# Minibinder against an NTF2 family protein: reading the interface position by position

Target, a nuclear transport factor 2 family protein from Bacteroidota (possibly one domain of it): MSNTKTNEILTHHLTAFGNNDLDEIMKDYTEESEVLTIDGAIKGLVLIRNFFAEMFATIPTGSEFEMKQLTIAGNVAHIIWASKSKIAEIPMGSDTFLFEDDKIKTHTVVAYISYK

Starting binder, a 67-residue minibinder: MTVLERAEELLEEMLKNEDVSDDMMVDLFNVLFALYAMKNMDNISKEELKKQDEKLKKVEKKFKKLQ

## The site

The binder sits on a mixed surface of the target. Helical residues T4, N7, E8, T11, L14, T15, G18 and N19 form one side, strand residues F65 to I72 (without K68) form the other, and the T61–S63 loop lies at one end. L14, F65, M67 and L70 make much of it greasy, while the threonines, asparagines and exposed backbone add polar spots.

Most of the binder's contacts come from its helix 2. In the start, M25, V26, F29 and F33 cover the greasy part, D22 and N30 hydrogen-bond to strand backbone, and Y36, A37 and N40 reach T15, G62 and T61. Helix 1 adds L11 and L15, near N7 and T11.

Structures and outcomes here are all computed from modelled complexes, not measured, so whether any of these designs really binds is unknown. Each round is compared with the running best, which changes only when a variant beats it.

## The middle of helix 2

Round 1 paired M to S at position 25 with F to D at position 29. M25 lay on the target's L70, and F29 touched T11, L14, M67 and L70. The pair is predicted to be strongly deleterious, and the start stayed the running best. The model gave no trustworthy placement, so there are no new contacts to read. Swapping two greasy side chains for polar ones, one of them charged, probably suits this greasy patch badly, but the round cannot separate the two.

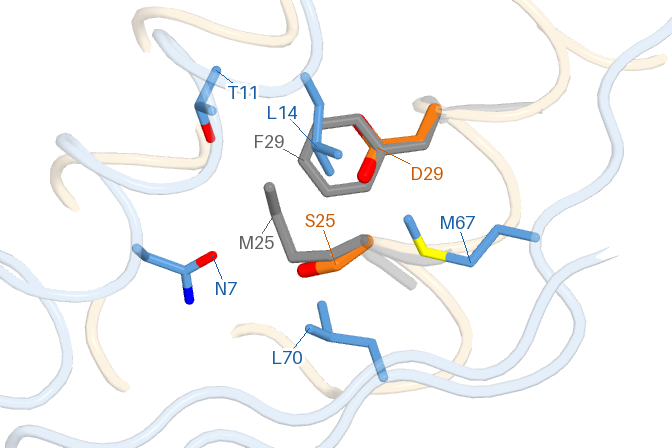
Close-up of F29D and M25S, laid onto the earlier design's pose, with target residues N7, T11, L14, M67 and L70; old side chains are gray, new ones orange and target residues blue. The close-ups each come from a single predicted structure, whose polar contacts are dashed; the text goes by what most predictions agree on, which may be fewer bonds.

Round 2 tried F to L at position 29, in the same four-residue patch. Predicted affinity increases, and L29 was carried forward. The leucine itself only grazes L14 and L70, yet M25 now reaches T11, and both F33 and Y36 reach G18. A likely reading is that a smaller greasy side chain lets its neighbours settle closer.

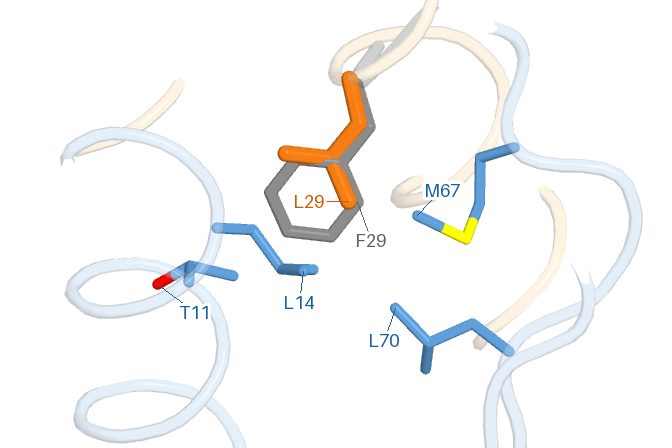
Close-up of F29L with target residues T11, L14, M67 and L70.

Round 3 combined D to I at position 22 with L to T at position 29. D22 rested on L70 and its side chain hydrogen-bonded to the backbone of I72; L29 had only its light touch on L14 and L70. Together they are predicted to destabilize the complex severely, and the running best stood. No reliable pose came out. Isoleucine cannot make D22's side-chain hydrogen bond, which may be part of the cause, but the pair leaves the shares open.

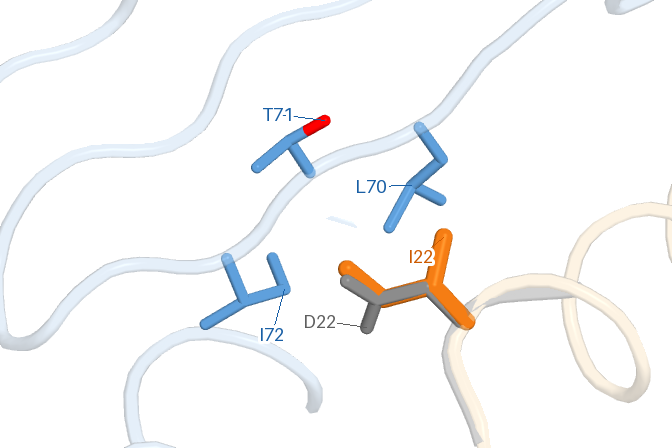
Close-up of D22I, laid onto the earlier design's pose, with target residues L70, T71 and I72.

## From the strand end to the G62 loop

Round 4 put D to I at position 22 together with A to G at position 37, where the alanine sat against G62. The modelled interface deteriorates, and the running best was kept. I22 still lay on L70 but had lost the bond to I72's backbone, G37 hardly met G62, and N40 exchanged packing on T61 for a hydrogen bond to it. The lost polar contact at 22 is a plausible cause, though G37 may have contributed.

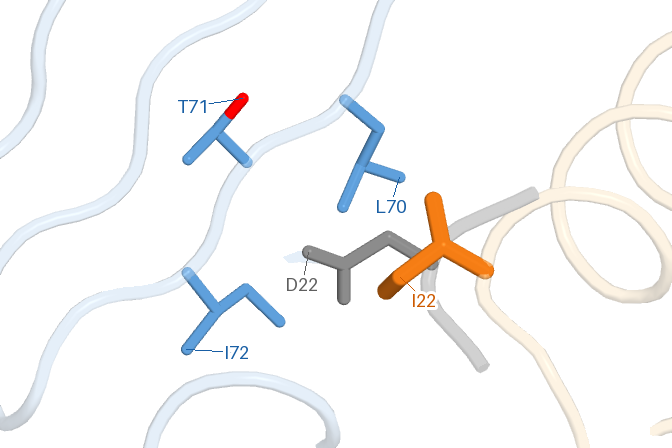
Close-up of D22I with target residues L70, T71 and I72.

Round 5 was a single substitution, F to Y at position 33, where the phenylalanine touched L14, G18, F65 and M67. It is predicted to be highly harmful and was dropped. Y33 kept G18 and F65 and picked up F17, but lost L14 and M67; elsewhere, L15 came away from T11 and K39 lost its hydrogen bond to N19. The added hydroxyl is probably a poor match for such greasy surroundings.

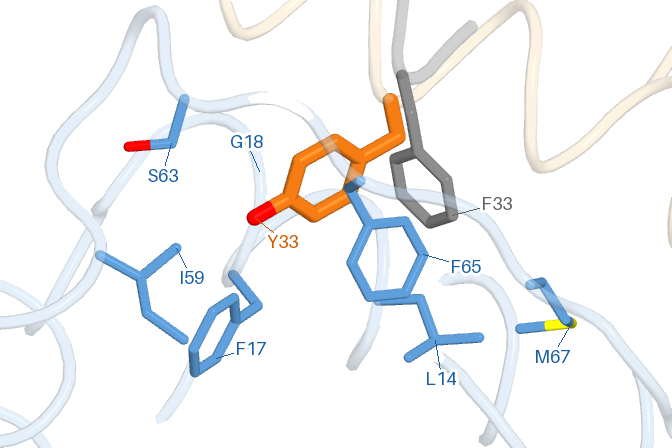
Close-up of F33Y with target residues L14, F17, G18, I59, S63, F65 and M67.

## The loop at 19 and the end of helix 2

Round 6 changed D to A at position 19, in the loop before helix 2, and M to T at position 41, near the helix's end. Neither old residue had a steady contact with the target. The pair is predicted to be beneficial, and both substitutions were carried forward. T41 now packs on the target's T61, and N40 hydrogen-bonds to N19 in place of K39, while A19 still touches nothing. The small T41 may fit the loop better than methionine did, but D19A was never tested apart from it.

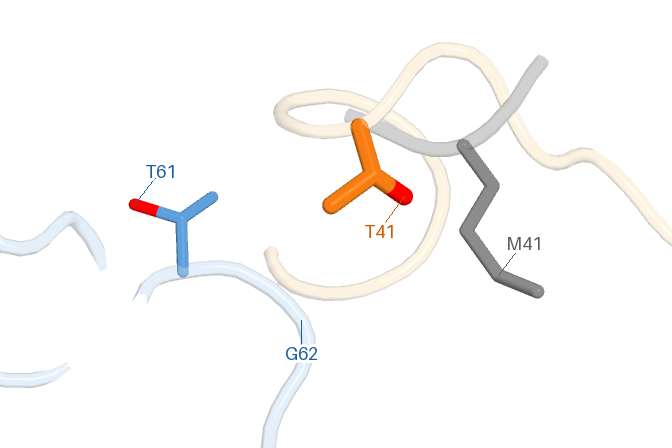
Close-up of M41T, with the old binder laid onto the new pose, and target residues T61 and G62.

## The strand-facing side

Round 7 tested N to F at position 30. N30 packed on M67 and its side chain hydrogen-bonded to that residue's backbone. The substitution is predicted to be very damaging, so asparagine stayed. The variant's placement could not be trusted. Phenylalanine is bulkier and cannot make the side-chain hydrogen bond, and either could explain the drop.

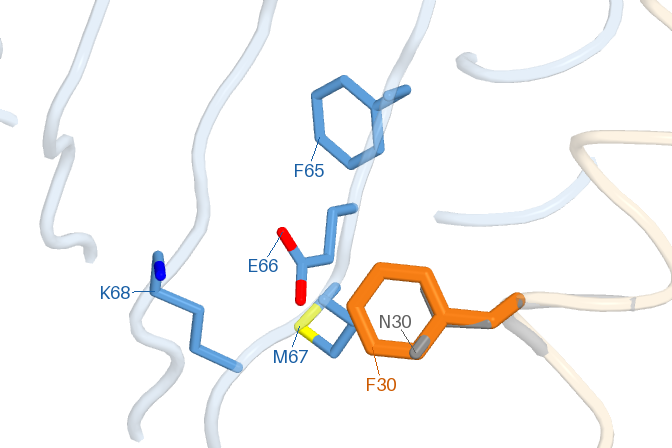
Close-up of N30F, laid onto the earlier design's pose, with target residues F65, E66, M67 and K68.

Round 8 introduced tyrosine twice, V to Y at position 26 and N to Y at position 40. V26 nestled against M67, Q69 and L70; N40 held its hydrogen bond to N19. Predicted affinity decreases sharply, leaving the running best unchanged. Again no dependable pose emerged. Two much larger side chains may simply not fit, though which one matters more is unresolved.

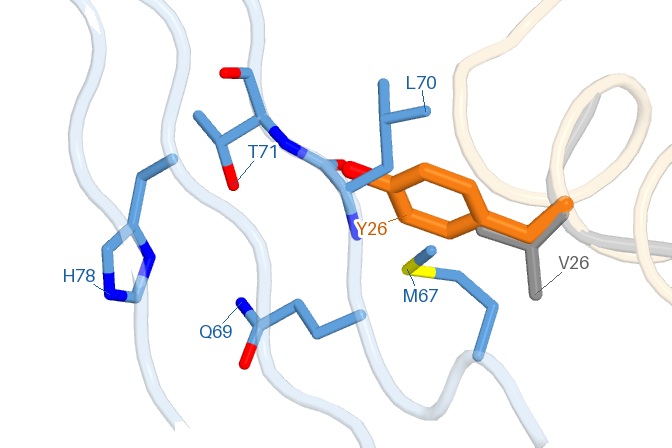
Close-up of V26Y, laid onto the earlier design's pose, with target residues M67, Q69, L70, T71 and H78.

Round 9 joined D to I at position 22 with A to S at position 37, again starting from D22's contacts with L70 and I72 and A37's packing on G62. The combination is predicted to be harmful and went no further. S37 did gain side-chain hydrogen bonds to the backbone of G62 and S63, and I22 packed on both L70 and I72, but M25 left T11 and V26 left Q69. New polar contacts at 37 evidently did not make up for the rest.

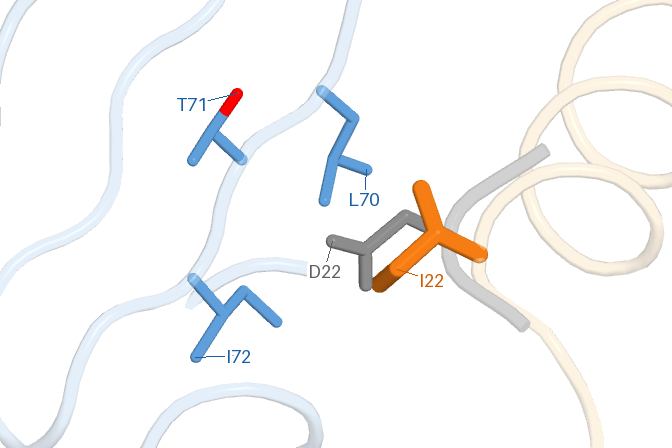
Close-up of D22I with target residues L70, T71 and I72.

Round 10 made D to I at position 22 alone. It too is predicted to be deleterious, and aspartate was retained. I22 kept L70 but not the hydrogen bond to I72's backbone, and M25 and V26 again lost T11 and Q69. With nothing else changed, the loss traces to position 22, most simply to the missing polar contact.

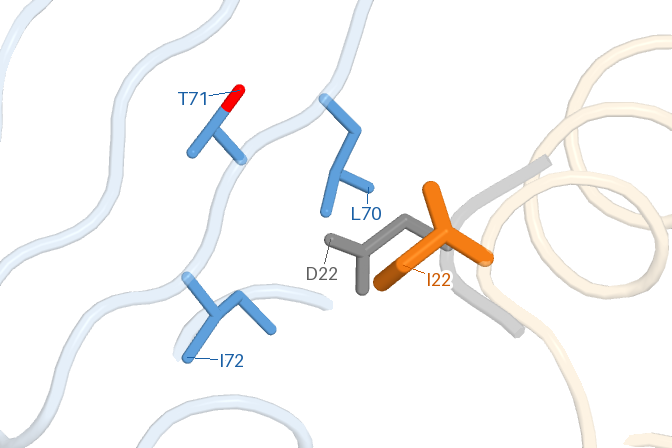
Close-up of D22I with target residues L70, T71 and I72.

## Away from the contact face

Round 11 replaced A with P at position 34, in helix 2 but without a steady target contact. The complex is predicted to be stabilized, and P34 joined the running best. It touches nothing on the target either, so the contacts do not explain the gain. Proline usually disfavors the middle of a helix, which makes this result a surprising one.

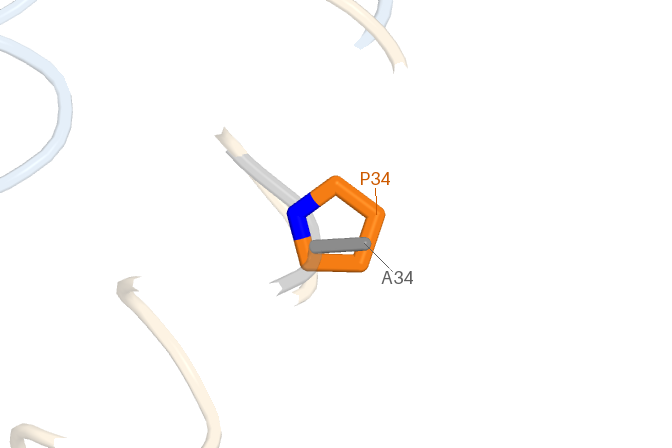
Close-up of A34P, with no target residue near enough to be drawn.

Round 12 swapped E for K at position 9 in helix 1, another residue clear of the target. The change is predicted to be neutral, and the running best kept its glutamate. K9 makes no steady contact, so reversing the charge there probably matters little.

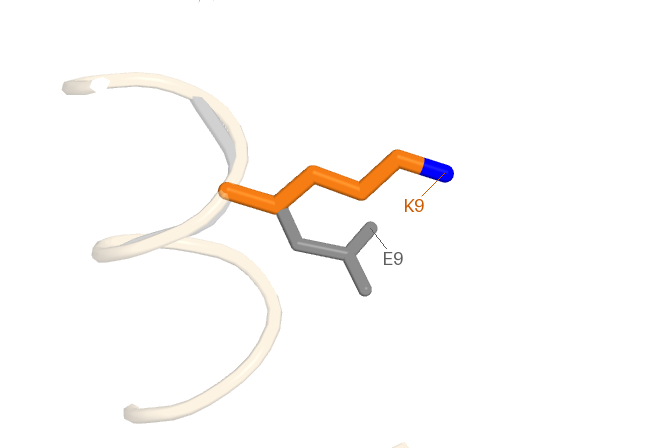
Close-up of E9K, with no target residue near enough to be drawn.

## Positions 22, 29 and 36

Round 13 paired D to I at position 22 with Y to R at position 36, where the tyrosine packed on T15, G18 and N19. The modelled interface worsens, and neither was kept. I22 packed on L70 and I72 without the hydrogen bond; R36 stayed on T15 and hydrogen-bonded to it, but lost G18 and N19. The setback matches what D22I did alone, though R36 could have added to it.

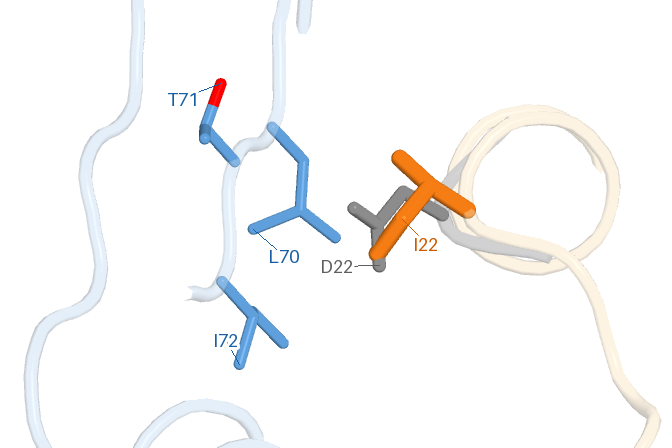
Close-up of D22I with target residues L70, T71 and I72.

Round 14 kept Y to R at position 36 and added E to K at position 54, a helix 3 residue with no steady contact. The pair is predicted to be harmless but no improvement, so it was not adopted. R36 again bonded to T15 and gave up G18 and N19, while K54 touched nothing. Arginine's polar contact may roughly offset the tyrosine packing it replaces.

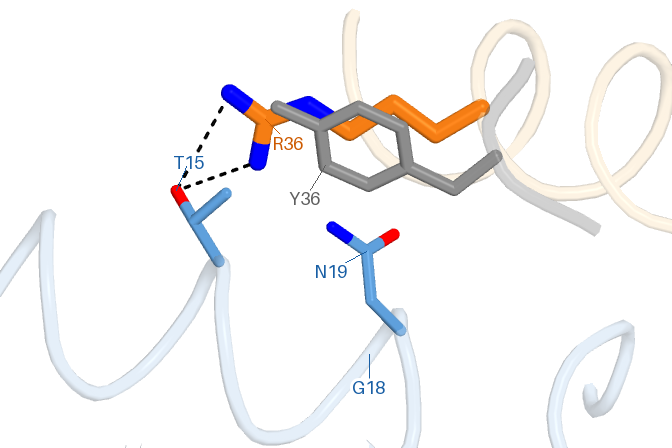
Close-up of Y36R with target residues T15, G18 and N19.

Round 15 returned to D to I at position 22 alone, now alongside P34. This time it is predicted to be severely destabilizing, and D22 remained. I22 packed on L70 and I72, yet the side-chain hydrogen bond was gone, as were M25's contact with T11 and V26's with Q69. Extra greasy packing does not seem to replace the polar contact.

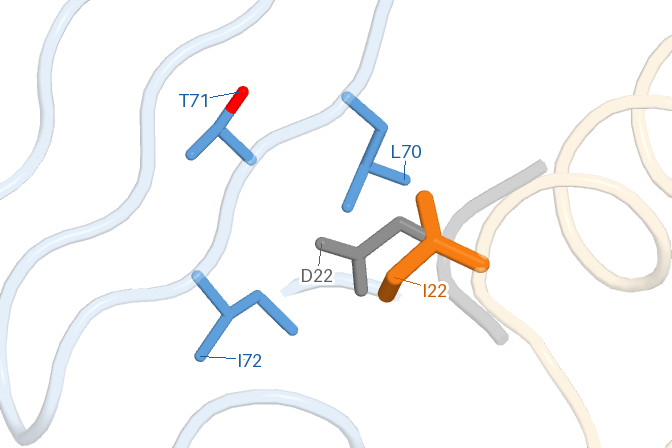
Close-up of D22I with target residues L70, T71 and I72.

Round 16 combined L to T at position 29, where leucine only brushed L14, T15 and L70, with Y to R at position 36. No real change is predicted, and the running best held. T29 packed on M67 and R36 hydrogen-bonded to T15, while F33 lost M67 and T41 lost T61. Contacts gained and lost may roughly cancel.

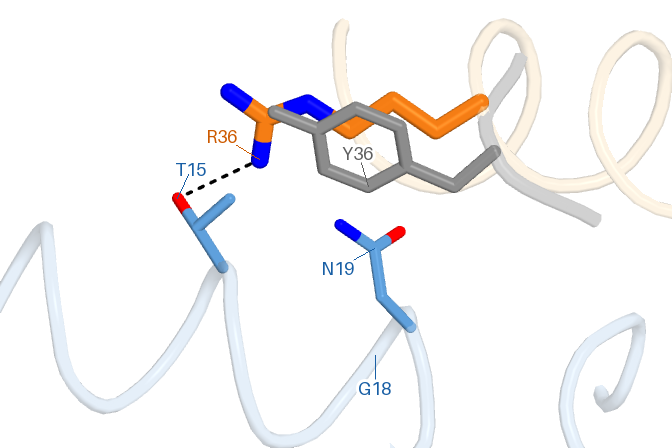
Close-up of Y36R with target residues T15, G18 and N19.

The overall best is therefore the round 11 design, carrying F29L, D19A, M41T and A34P, and predicted to be far better than the start: MTVLERAEELLEEMLKNEAVSDDMMVDLLNVLFPLYAMKNTDNISKEELKKQDEKLKKVEKKFKKLQ

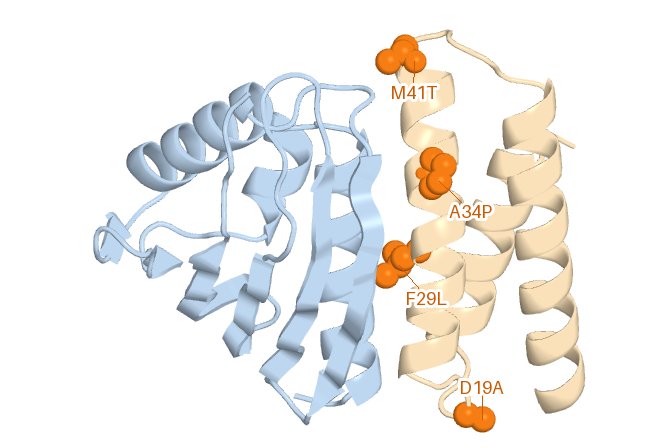
The whole final complex, target pale blue and binder pale orange, with side chains that differ from the start as orange spheres.

## What this target wants from a binder

The predictions favor a helix that is greasy in its middle and polar at chosen points. Position 22 has the clearest lesson: keep aspartate, which bonds to I72's backbone, since isoleucine fell short in every round, twice on its own. Position 30 wants asparagine for M67's backbone, and phenylalanine there is best avoided. Position 33 wants phenylalanine against L14, G18, F65 and M67; even tyrosine cost a great deal.

At position 29, leucine is favored over phenylalanine. Threonine was tolerated beside R36 but failed beside I22, and aspartate failed alongside a change at 25. Valine at 26 and asparagine at 40 look worth keeping, though their tyrosine swaps were only tried together. Position 36 appears to accept tyrosine or arginine, while alanine at 37 has no proven better alternative, as glycine and serine were each tested only with D22I.

Threonine at 41 is promising for the T61 loop, with credit shared with A19. Proline at 34 helped for reasons the contacts do not show, so it is a result to test, not a general rule.